The surface this nanobody covers is a stretch of beta strands and adjoining loops on a cyanophage protein with an outer membrane protein-like beta-barrel domain. The strands present glycines among hydrophobic and polar side chains, and the loops are rich in aspartate. The structures and binding effects described here are computed, not measured, and may be mistaken.

Target: MILKGIAATAATLALSGPALAGPFYANFERNDGFVGSQHGGAINELHVGVDGKLAENVSAYAQAGPAYLQPSSGDGDTQFSGKAGASVAISDSLGAYGEVSFLTGDDDASYGIKTGLRYDF

Starting nanobody: QVQLVETGGGLVQPGGSLKLSCAASGSIDSGYLLGWYRQAPGKQRELVATMFGKRIPYSEDSVKGRFTISRDNAKNTVYLQMNSLKPEDTAVYYCNALNLFSGPANYWGQGTQVTVSS

Here is the predicted structure of the unmutated complex.
Amino acid sequence: MILKGIAATAATLALSGPALAGPFYANFERNDGFVGSQHGGAINELHVGVDGKLAENVSAYAQAGPAYLQPSSGDGDTQFSGKAGASVAISDSLGAYGEVSFLTGDDDASYGIKTGLRYDF
Amino acid sequence: QVQLVETGGGLVQPGGSLKLSCAASGSIDSGYLLGWYRQAPGKQRELVATMFGKRIPYSEDSVKGRFTISRDNAKNTVYLQMNSLKPEDTAVYYCNALNLFSGPANYWGQGTQVTVSS
């Protein structure tokens, strides 16, 4: 229950900033998973999102929509997914970023948190 | 992190039945495709059955009608019910959990031997 609220909270925070007043976008993404060299299945996500700047050095986005989970063999399953993230330019060469994500399910939803640093030489 | 442990293998006569269990030591959420694979001596590992969530079981043609994958979320356990066993079903059976959502994760159990012999 609390974990399901994390994704909703993150989406709310991403949409509450004044710099996130930009136009909507559509995004399609497919992630294929392999068991060894054998294709196991894929998730296909079709999202509508918003993005923008929260500050001169901070960009953010939020997106959500249907997700189709497709095994390589057999029937697929349609669920709902979303993500929200931000990036910060720490200096001309160094940036940081993070993203939270969710995927609905019949019982337990799936959540993800991704963070990273980027240095341009 | 997910760890998988298979049990329930053994020696059985043709026509017999076995039920394999795969206990998971971690949360298996909506992002996982669950599967049973088998590997006979000298052969490549092959898919036997898959399940996404609790509702959509699938069995390959060679075992369709005889093998059924199922899941008990309360016990965090995946099963393979094997009926009408044949000598060609002799193999090591492996449980697999493939995450398709929150990053690359592909978990295997150690395998359990099933031997069908008169």
């Amino acid at each position: 229950m609390i974990l399901k609220g994390i994704a909703a909270t993150a989406a709310t925070l991403a949409l509450s900033g004044p710099a996130l007043a930009g136009p909507f976008y559509a995004n399609f993404e497919r992630n294929d998973g392999f068991v060894g060299s054998q294709h196991g299945g894929a998730i296909n996500e079709l999202h509508v999102g918003v993005d923008g700047k929260l500050a001169e050095n901070v960009s953010a986005y939020a997106q959500a929509g249907p997700a189709y989970l497709q095994p390589s063999s057999g029937d697929g399953d349609t669920q709902f997914s979303g993500k929200a993230g931000a990036s910060v330019a720490i200096s001309d060469s160094l940036g940081a970023y993070g993203e939270v994500s969710f995927l609905t399910g019949d019982d337990d939803a799936s959540y993800g948190i991704k963070t990273g640093l980027r240095y341009d030489f | 992190q997910v760890q998988l442990v298979e049990t329930g293998g053994g020696l059985v006569q043709p026509g017999g039945s076995l039920k394999l269990s795969c206990a998971a030591s971690g949360s298996i959420d909506s992002g996982y495709l669950l599967g049973w694979y088998r590997q006979a001596p000298g052969k490549q590992r092959e898919l036997v059955a898959t399940m996404f969530g609790k509702r959509i079981p699938y069995s390959e043609d060679s075992v369709k009608g005889r093998f059924t994958i199922s899941r008990d979320n309360a016990k965090n356990t995946v099963y393979l019910q094997m009926n009408s066993l044949k000598p060609e079903d002799t193999a090591v059976y492996y449980c697999n959990a493939l995450n398709l959502f929150s990053g690359p994760a592909n978990y295997w159990g150690q395998g359990t031997q099933v031997t069908v012999s008169s």

Numbering is sequential along each chain and follows no antibody scheme. Every mutation is in the binder, and each round is made on the working design, the best so far, and compared with it.

Round 1 is Tyr58Arg/Asn96Ser. Tyr58 in CDR2 lies against the target's Ser73 and Gly74, and Asn96 in CDR3 against its Val35. Predicted affinity is about unchanged, and the starting design stays. Arg58 only grazes Gly74 and Ser96 makes no lasting contact, but the backbones of binder Arg45 and Leu47 gain hydrogen bonds to target Gln38, which may offset the losses.

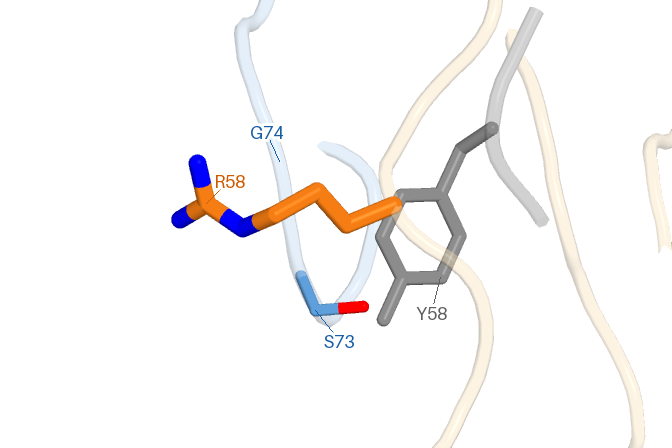
Tyr58Arg beside target Ser73 and Gly74, with the old side chain gray, the new one orange and target residues blue. Each close-up shows one of several predicted models, with close polar atoms joined by dashes; a bond that most other predictions lack is treated as absent in the text.

Round 2, Leu98Arg/Phe101Tyr, alters CDR3. Leu98 covers the target's Gly33, Phe34, Val35 and Gly40, while Phe101 rests among its Ile43, Ser101, Phe102, Leu103 and Ser110. The variant is far less likely to bind, by the model, and no reliable complex emerges. Burying either a charge or a hydroxyl on these largely nonpolar patches could be costly, and the pair does not reveal which matters.

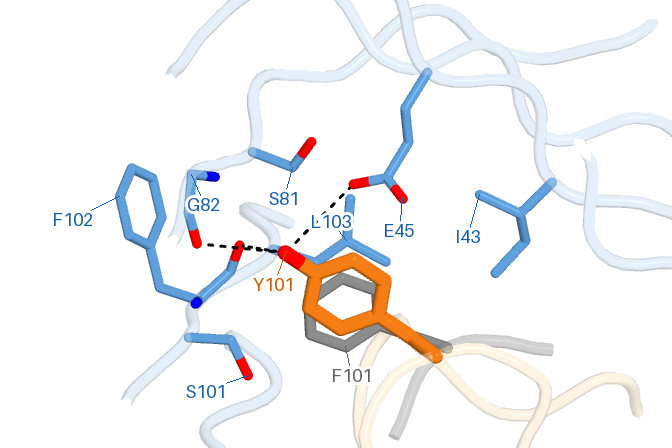
Phe101Tyr with target Ile43, Glu45, Ser101, Phe102 and Leu103.

Round 3 makes Phe101Asn alone, replacing the ring that lies on target Ile43, Phe102 and Leu103. Predicted affinity decreases sharply, and the binder cannot be placed with confidence. A short polar amide probably leaves this hydrophobic patch uncovered.

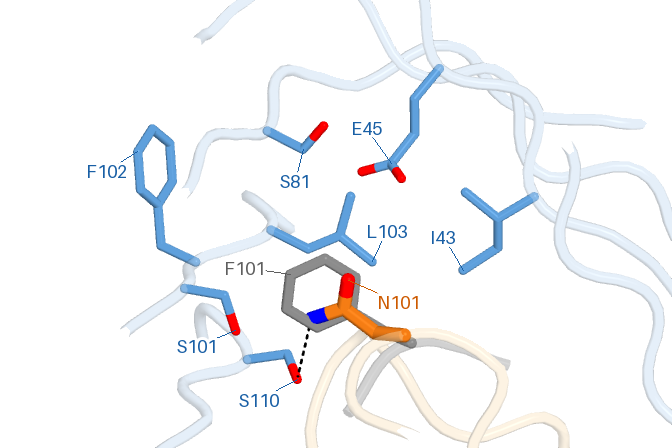
Phe101Asn with target Ile43, Ser101, Phe102 and Leu103.

In round 4, Phe101Met puts a flexible, nonpolar chain in place of the same ring. It comes out far behind in the prediction, again without a dependable pose. Hydrophobicity alone seems insufficient; the site appears to need the flat, rigid shape of phenylalanine.

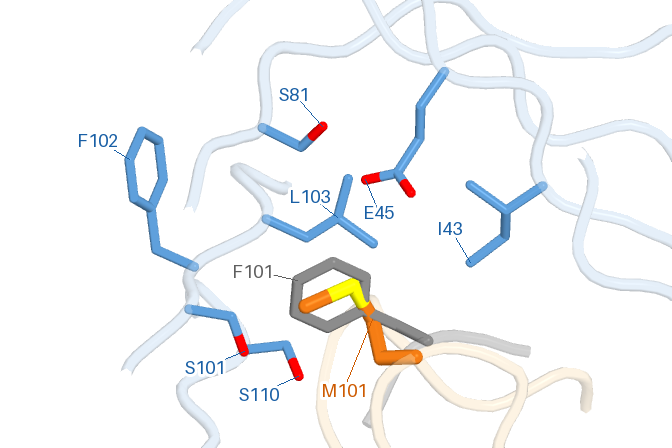
Phe101Met with target Ile43, Ser101, Phe102 and Leu103.

Round 5 brings Leu33Gln to CDR1, where the leucine sits over target Gly40. The model finds this design less likely to bind. Gln33 forms hydrogen bonds to the backbone of target Gly40 and Ser72, but these may not repay the cost of stripping water from an amide. Glycine leaves a bare stretch of strand that leucine can cover more cheaply.

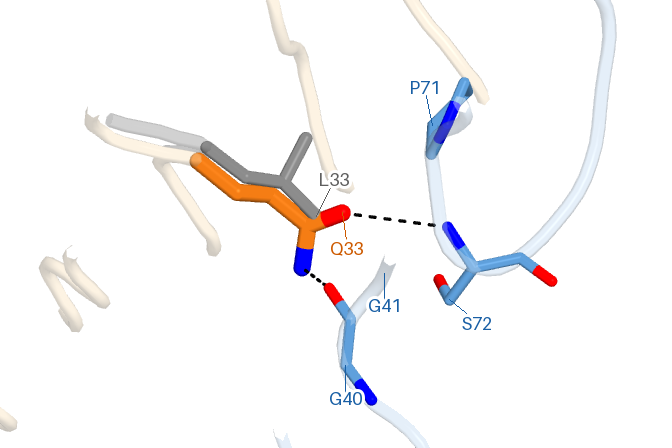
Leu33Gln near target Gly40, Gly41, Pro71 and Ser72.

Round 6 is Leu100Ser. This CDR3 leucine touches the target's Gly33, Gly41, Ala42 and Ile43, and its backbone hydrogen-bonds to target Asn31. A large decrease in predicted affinity follows, with no trustworthy binding arrangement. Serine is presumably too small and polar to fill the hollow over the glycines.

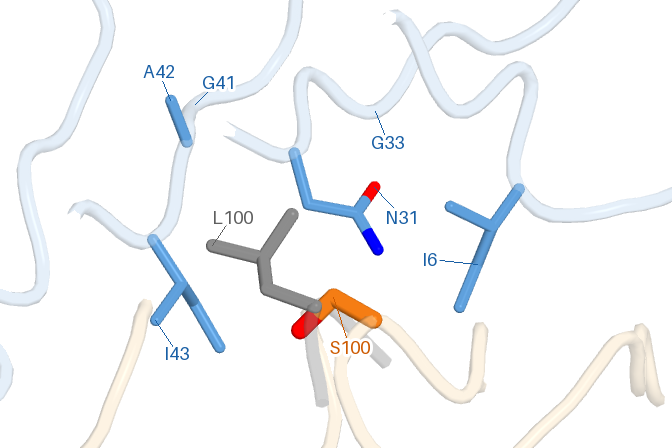
Leu100Ser with target Asn31, Gly33, Gly41, Ala42 and Ile43.

Round 7, Ser30Arg, changes a CDR1 serine that hydrogen-bonds to the backbone of target Leu103, Thr104 and Ser110 and pairs main chain to main chain with Asp108. The mutant falls far behind in the prediction, and its position on the target is uncertain. Although target aspartates are nearby, arginine probably cannot fit where a small hydroxyl nestles against the backbone.

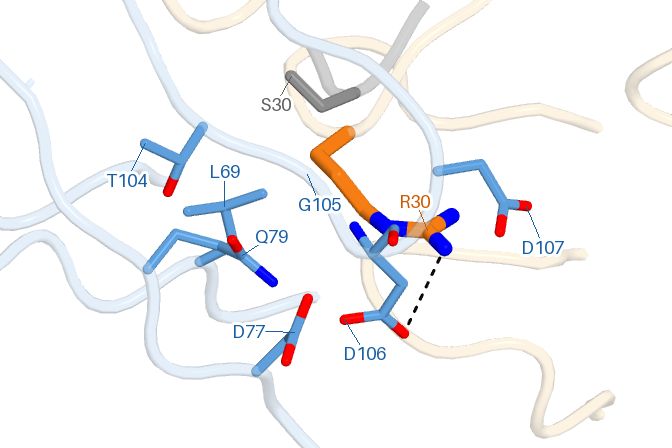
Ser30Arg near target Asp77, Thr104, Gly105, Asp106 and Asp107.

In round 8, Gly53Thr adds a side chain at a CDR2 position with no persistent target contact. Predicted affinity increases, and this becomes the working design. Thr53 hydrogen-bonds to target Asp77, and neighboring Phe52 now reaches target Gln70. A short hydroxyl-bearing side chain suits a carboxylate, and replacing glycine may also steady the loop.

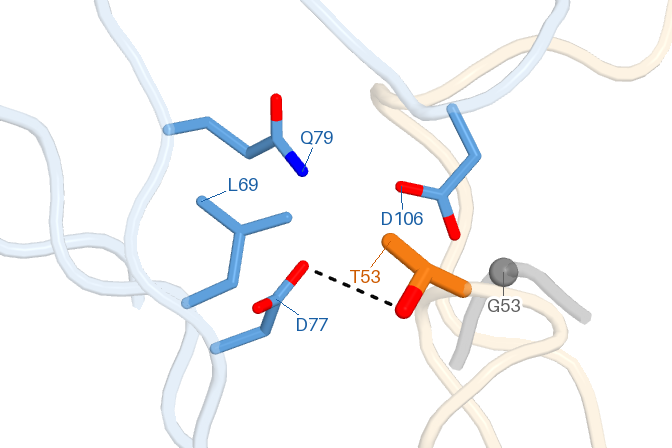
Gly53Thr with target Leu69, Asp77, Gln79 and Asp106.

Round 9 combines Asn99Asp/Ala105Gly at CDR3 positions that make no sustained contact with the target. The prediction comes out level, so neither is kept. The new residues also stay clear of the target, which probably explains the tolerance, although binder Asp29 and Ser30 lose contacts with target Asp108.

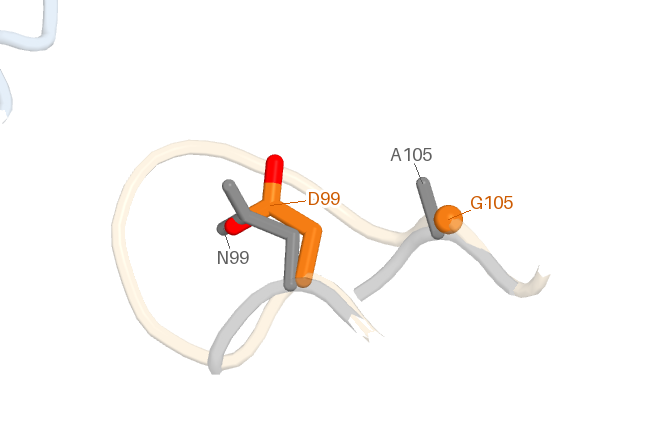
Asn99Asp/Ala105Gly, with no target residue close enough to draw.

Round 10 is Ser30Tyr/Arg55Asn. Ser30 holds the target's backbone around Leu103 to Ser110, and Arg55 in CDR2 forms a salt bridge with its Asp106. By the model, binding is much less likely. Tyr30 spreads along the target loop and bonds to Asp108, but the serine's hydrogen bonds to Leu103 and Thr104 vanish, as does binder Asp29's bond to target Ser110. Asn55 only brushes Asp77 and Asp106. Crowding at position 30 would agree with round 7, though the lost salt bridge may contribute.

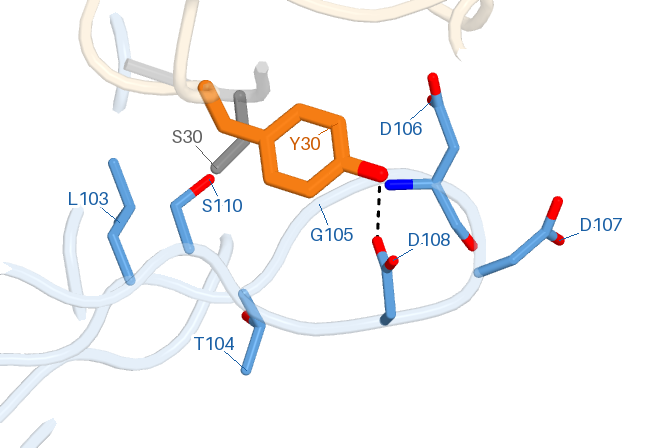
Ser30Tyr along target Leu103 through Asp108, and Ser110.

Round 11 introduces Asp29Pro in CDR1. The aspartate lies along target Asp108, Ala109 and Ser110 and hydrogen-bonds to the last. Predicted affinity decreases greatly. Pro29 touches only Ser110, and new hydrogen bonds from binder Ser27 and Ser30 do not compensate. Proline lacks both a polar side chain and a backbone NH, and may distort this closely fitted loop.

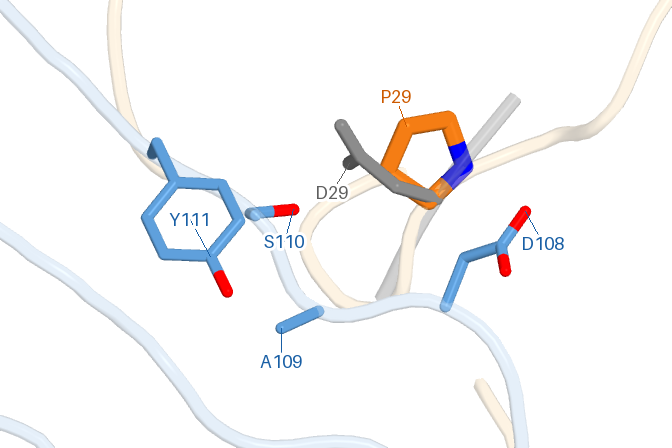
Asp29Pro beside target Asp108, Ala109, Ser110 and Tyr111.

Round 12, Tyr58His/Asn96Glu, returns to the residues touching target Ser73 and Gly74, and Val35, respectively. The pair comes out behind in the prediction. Both new residues keep those contacts, and His58 and binder Glu60 gain hydrogen bonds to Ser73, so the contacts do not explain the decline. A charge beside nonpolar Val35 is one possible, unisolated cause.

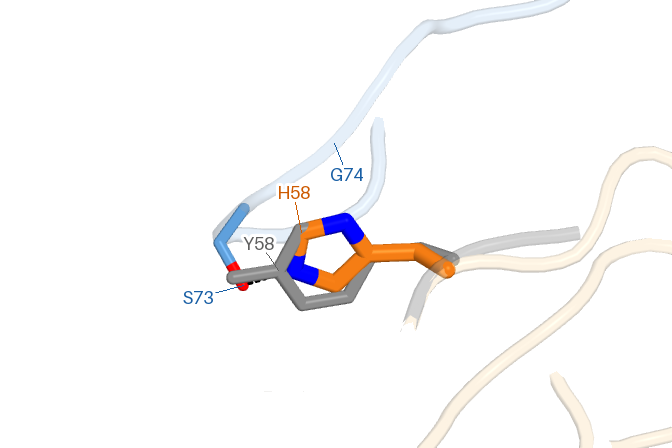
Tyr58His beside target Ser73 and Gly74.

In round 13, Ile56Thr replaces a CDR2 residue that leans on target Asp75 and Asp77. The model rates the variant more likely to bind, and it becomes the working design, retaining Thr53. Thr56 keeps those neighbors and adds target Pro71 and Gly76, while binder Arg55 now meets Asp77. Threonine preserves the branched shape but is smaller and more polar, which plausibly suits an acidic loop.

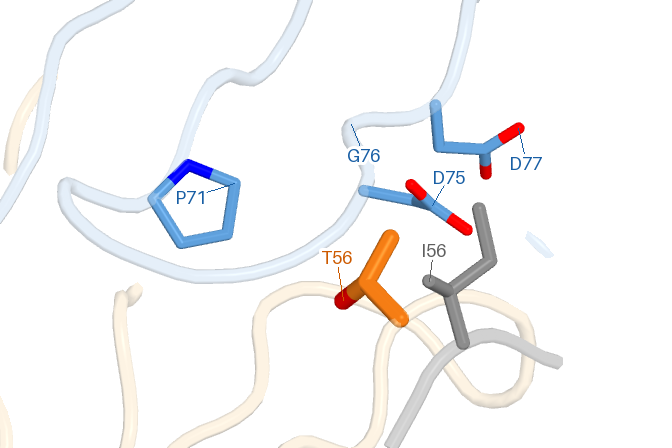
Ile56Thr with target Pro71, Asp75, Gly76 and Asp77.

Round 14 is Pro57Thr, at a CDR2 residue with no regular target contact. Predicted affinity decreases. Thr57 makes no lasting contact either, yet binder Lys54 loses its salt bridge to target Asp107 and Phe52 leaves target Gln70. The proline may act indirectly, holding CDR2 in shape.

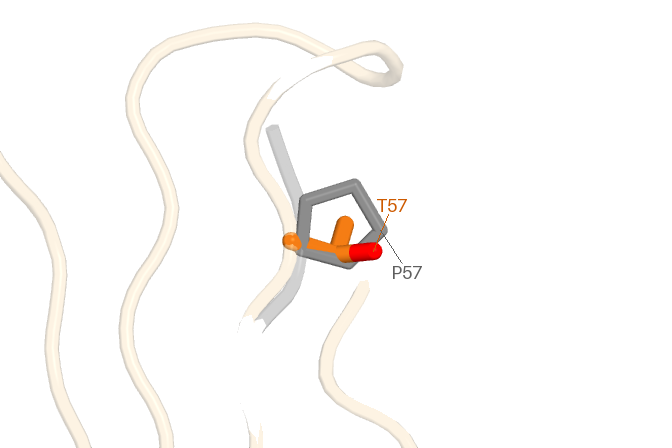
Pro57Thr, with no target residue near enough to show.

Round 15 makes Thr53Ala, at the threonine that touches and hydrogen-bonds to target Asp77. In the prediction it lands far behind. Ala53 has no stable contact, and binder Lys54 loses its backbone hydrogen bond to target Asp106. Together with round 8, this suggests that the threonine's hydroxyl helps anchor CDR2 and that a methyl group cannot substitute.

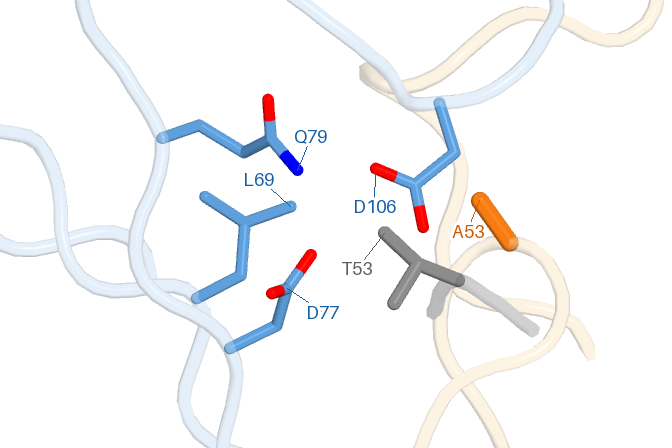
Thr53Ala with target Leu69, Asp77, Gln79 and Asp106.

Round 16 pairs Leu100Ile/Gly103Asn in CDR3. Leu100 lies over target Gly33, Gly41, Ala42 and Ile43 with a backbone bond to Asn31, whereas Gly103 has no consistent contact. Predicted affinity increases, and both mutations join the working design. Ile100 gives up Asn31 and Ala42 but adds Asp32. Asn103 hydrogen-bonds to the backbone of target Tyr111, and binder Ser102 bonds to target Ser101. Hydrophobic bulk is preserved while polar contacts extend, though neither mutation can be credited alone.

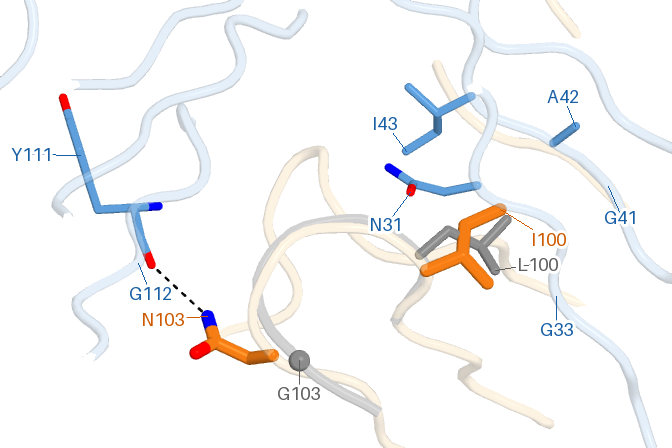
Leu100Ile/Gly103Asn with target Asn31, Gly33, Gly41, Ile43 and Tyr111.

Round 17, Gly31Val, changes a CDR1 glycine that only skims target Leu103 and Ser110. The result is far less likely to bind, by the model, which finds no convincing pose. There may be no room for a branched side chain, or the loop may need a backbone conformation that favors glycine.

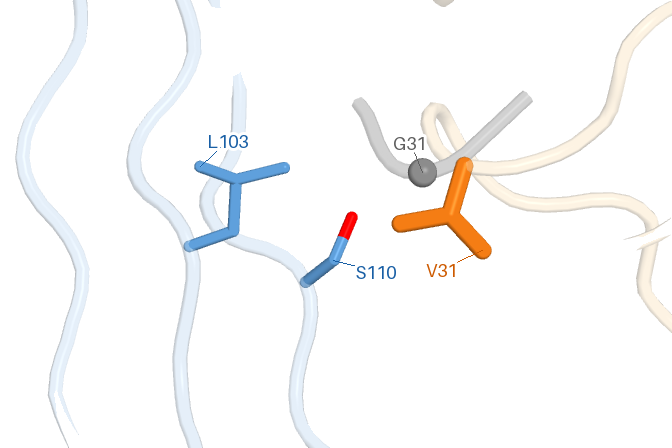
Gly31Val near target Leu103 and Ser110.

Round 18 is Phe52Glu/Thr56Arg in CDR2. Phe52 spans target Ile43, Leu69, Gln70 and Pro71, and Thr56 sits against Gly76 and Asp77. Predicted affinity decreases steeply. Glu52 retains only Pro71, Arg56 just grazes Asp75, and binder Thr53 loses its hydrogen bond to Asp77. Removing the aromatic cover or forcing a long side chain against the loop could each be responsible.

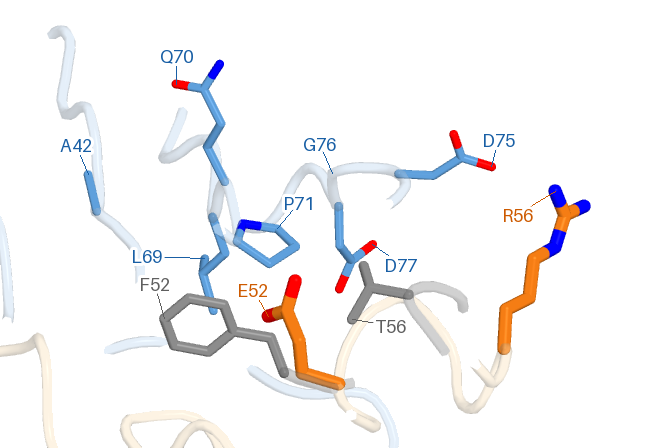
Phe52Glu/Thr56Arg with target Leu69, Gln70, Pro71, Asp75, Gly76 and Asp77.

The best design overall is that of round 16, carrying Gly53Thr/Ile56Thr/Leu100Ile/Gly103Asn. It comes out far ahead of the start in the prediction, with a confidently modelled interface.

Final nanobody: QVQLVETGGGLVQPGGSLKLSCAASGSIDSGYLLGWYRQAPGKQRELVATMFTKRTPYSEDSVKGRFTISRDNAKNTVYLQMNSLKPEDTAVYYCNALNIFSNPANYWGQGTQVTVSS

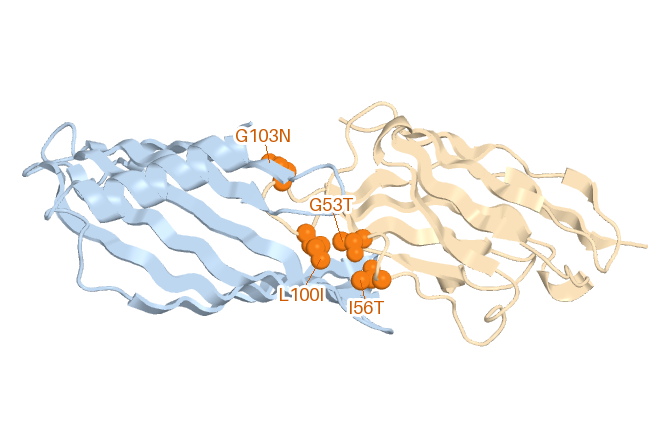
The final complex, with the target pale blue, the binder pale orange and the changed side chains as orange spheres.

On the target's strands, the predictions favor well-fitted nonpolar side chains: binder Phe101 over target Ile43, Phe102 and Leu103, isoleucine or leucine at binder position 100 over the glycines, and binder Leu33 over target Gly40. Binder Leu98 and Phe52 appear to serve similarly, though each was changed only in a pair.

At the acidic loops and exposed backbone, they favor short polar groups. Binder Thr53 and Thr56 meet target Asp77, Asp29 and Ser30 hold the segment around target Ser110, and Asn103 reaches the backbone of target Tyr111. Binder Lys54 and Arg55 supply salt bridges to target Asp107 and Asp77, while Gly31 and Pro57 seem worth keeping for fit and loop shape.

The predictions argue against polar replacements on the hydrophobic patches, bulk at binder positions 30 and 31, proline at 29 and loss of the hydroxyl at 53. An added positive charge or hydrogen bond is not enough in itself: this target appears to reward polar contacts when they leave the close fit of the surrounding residues intact.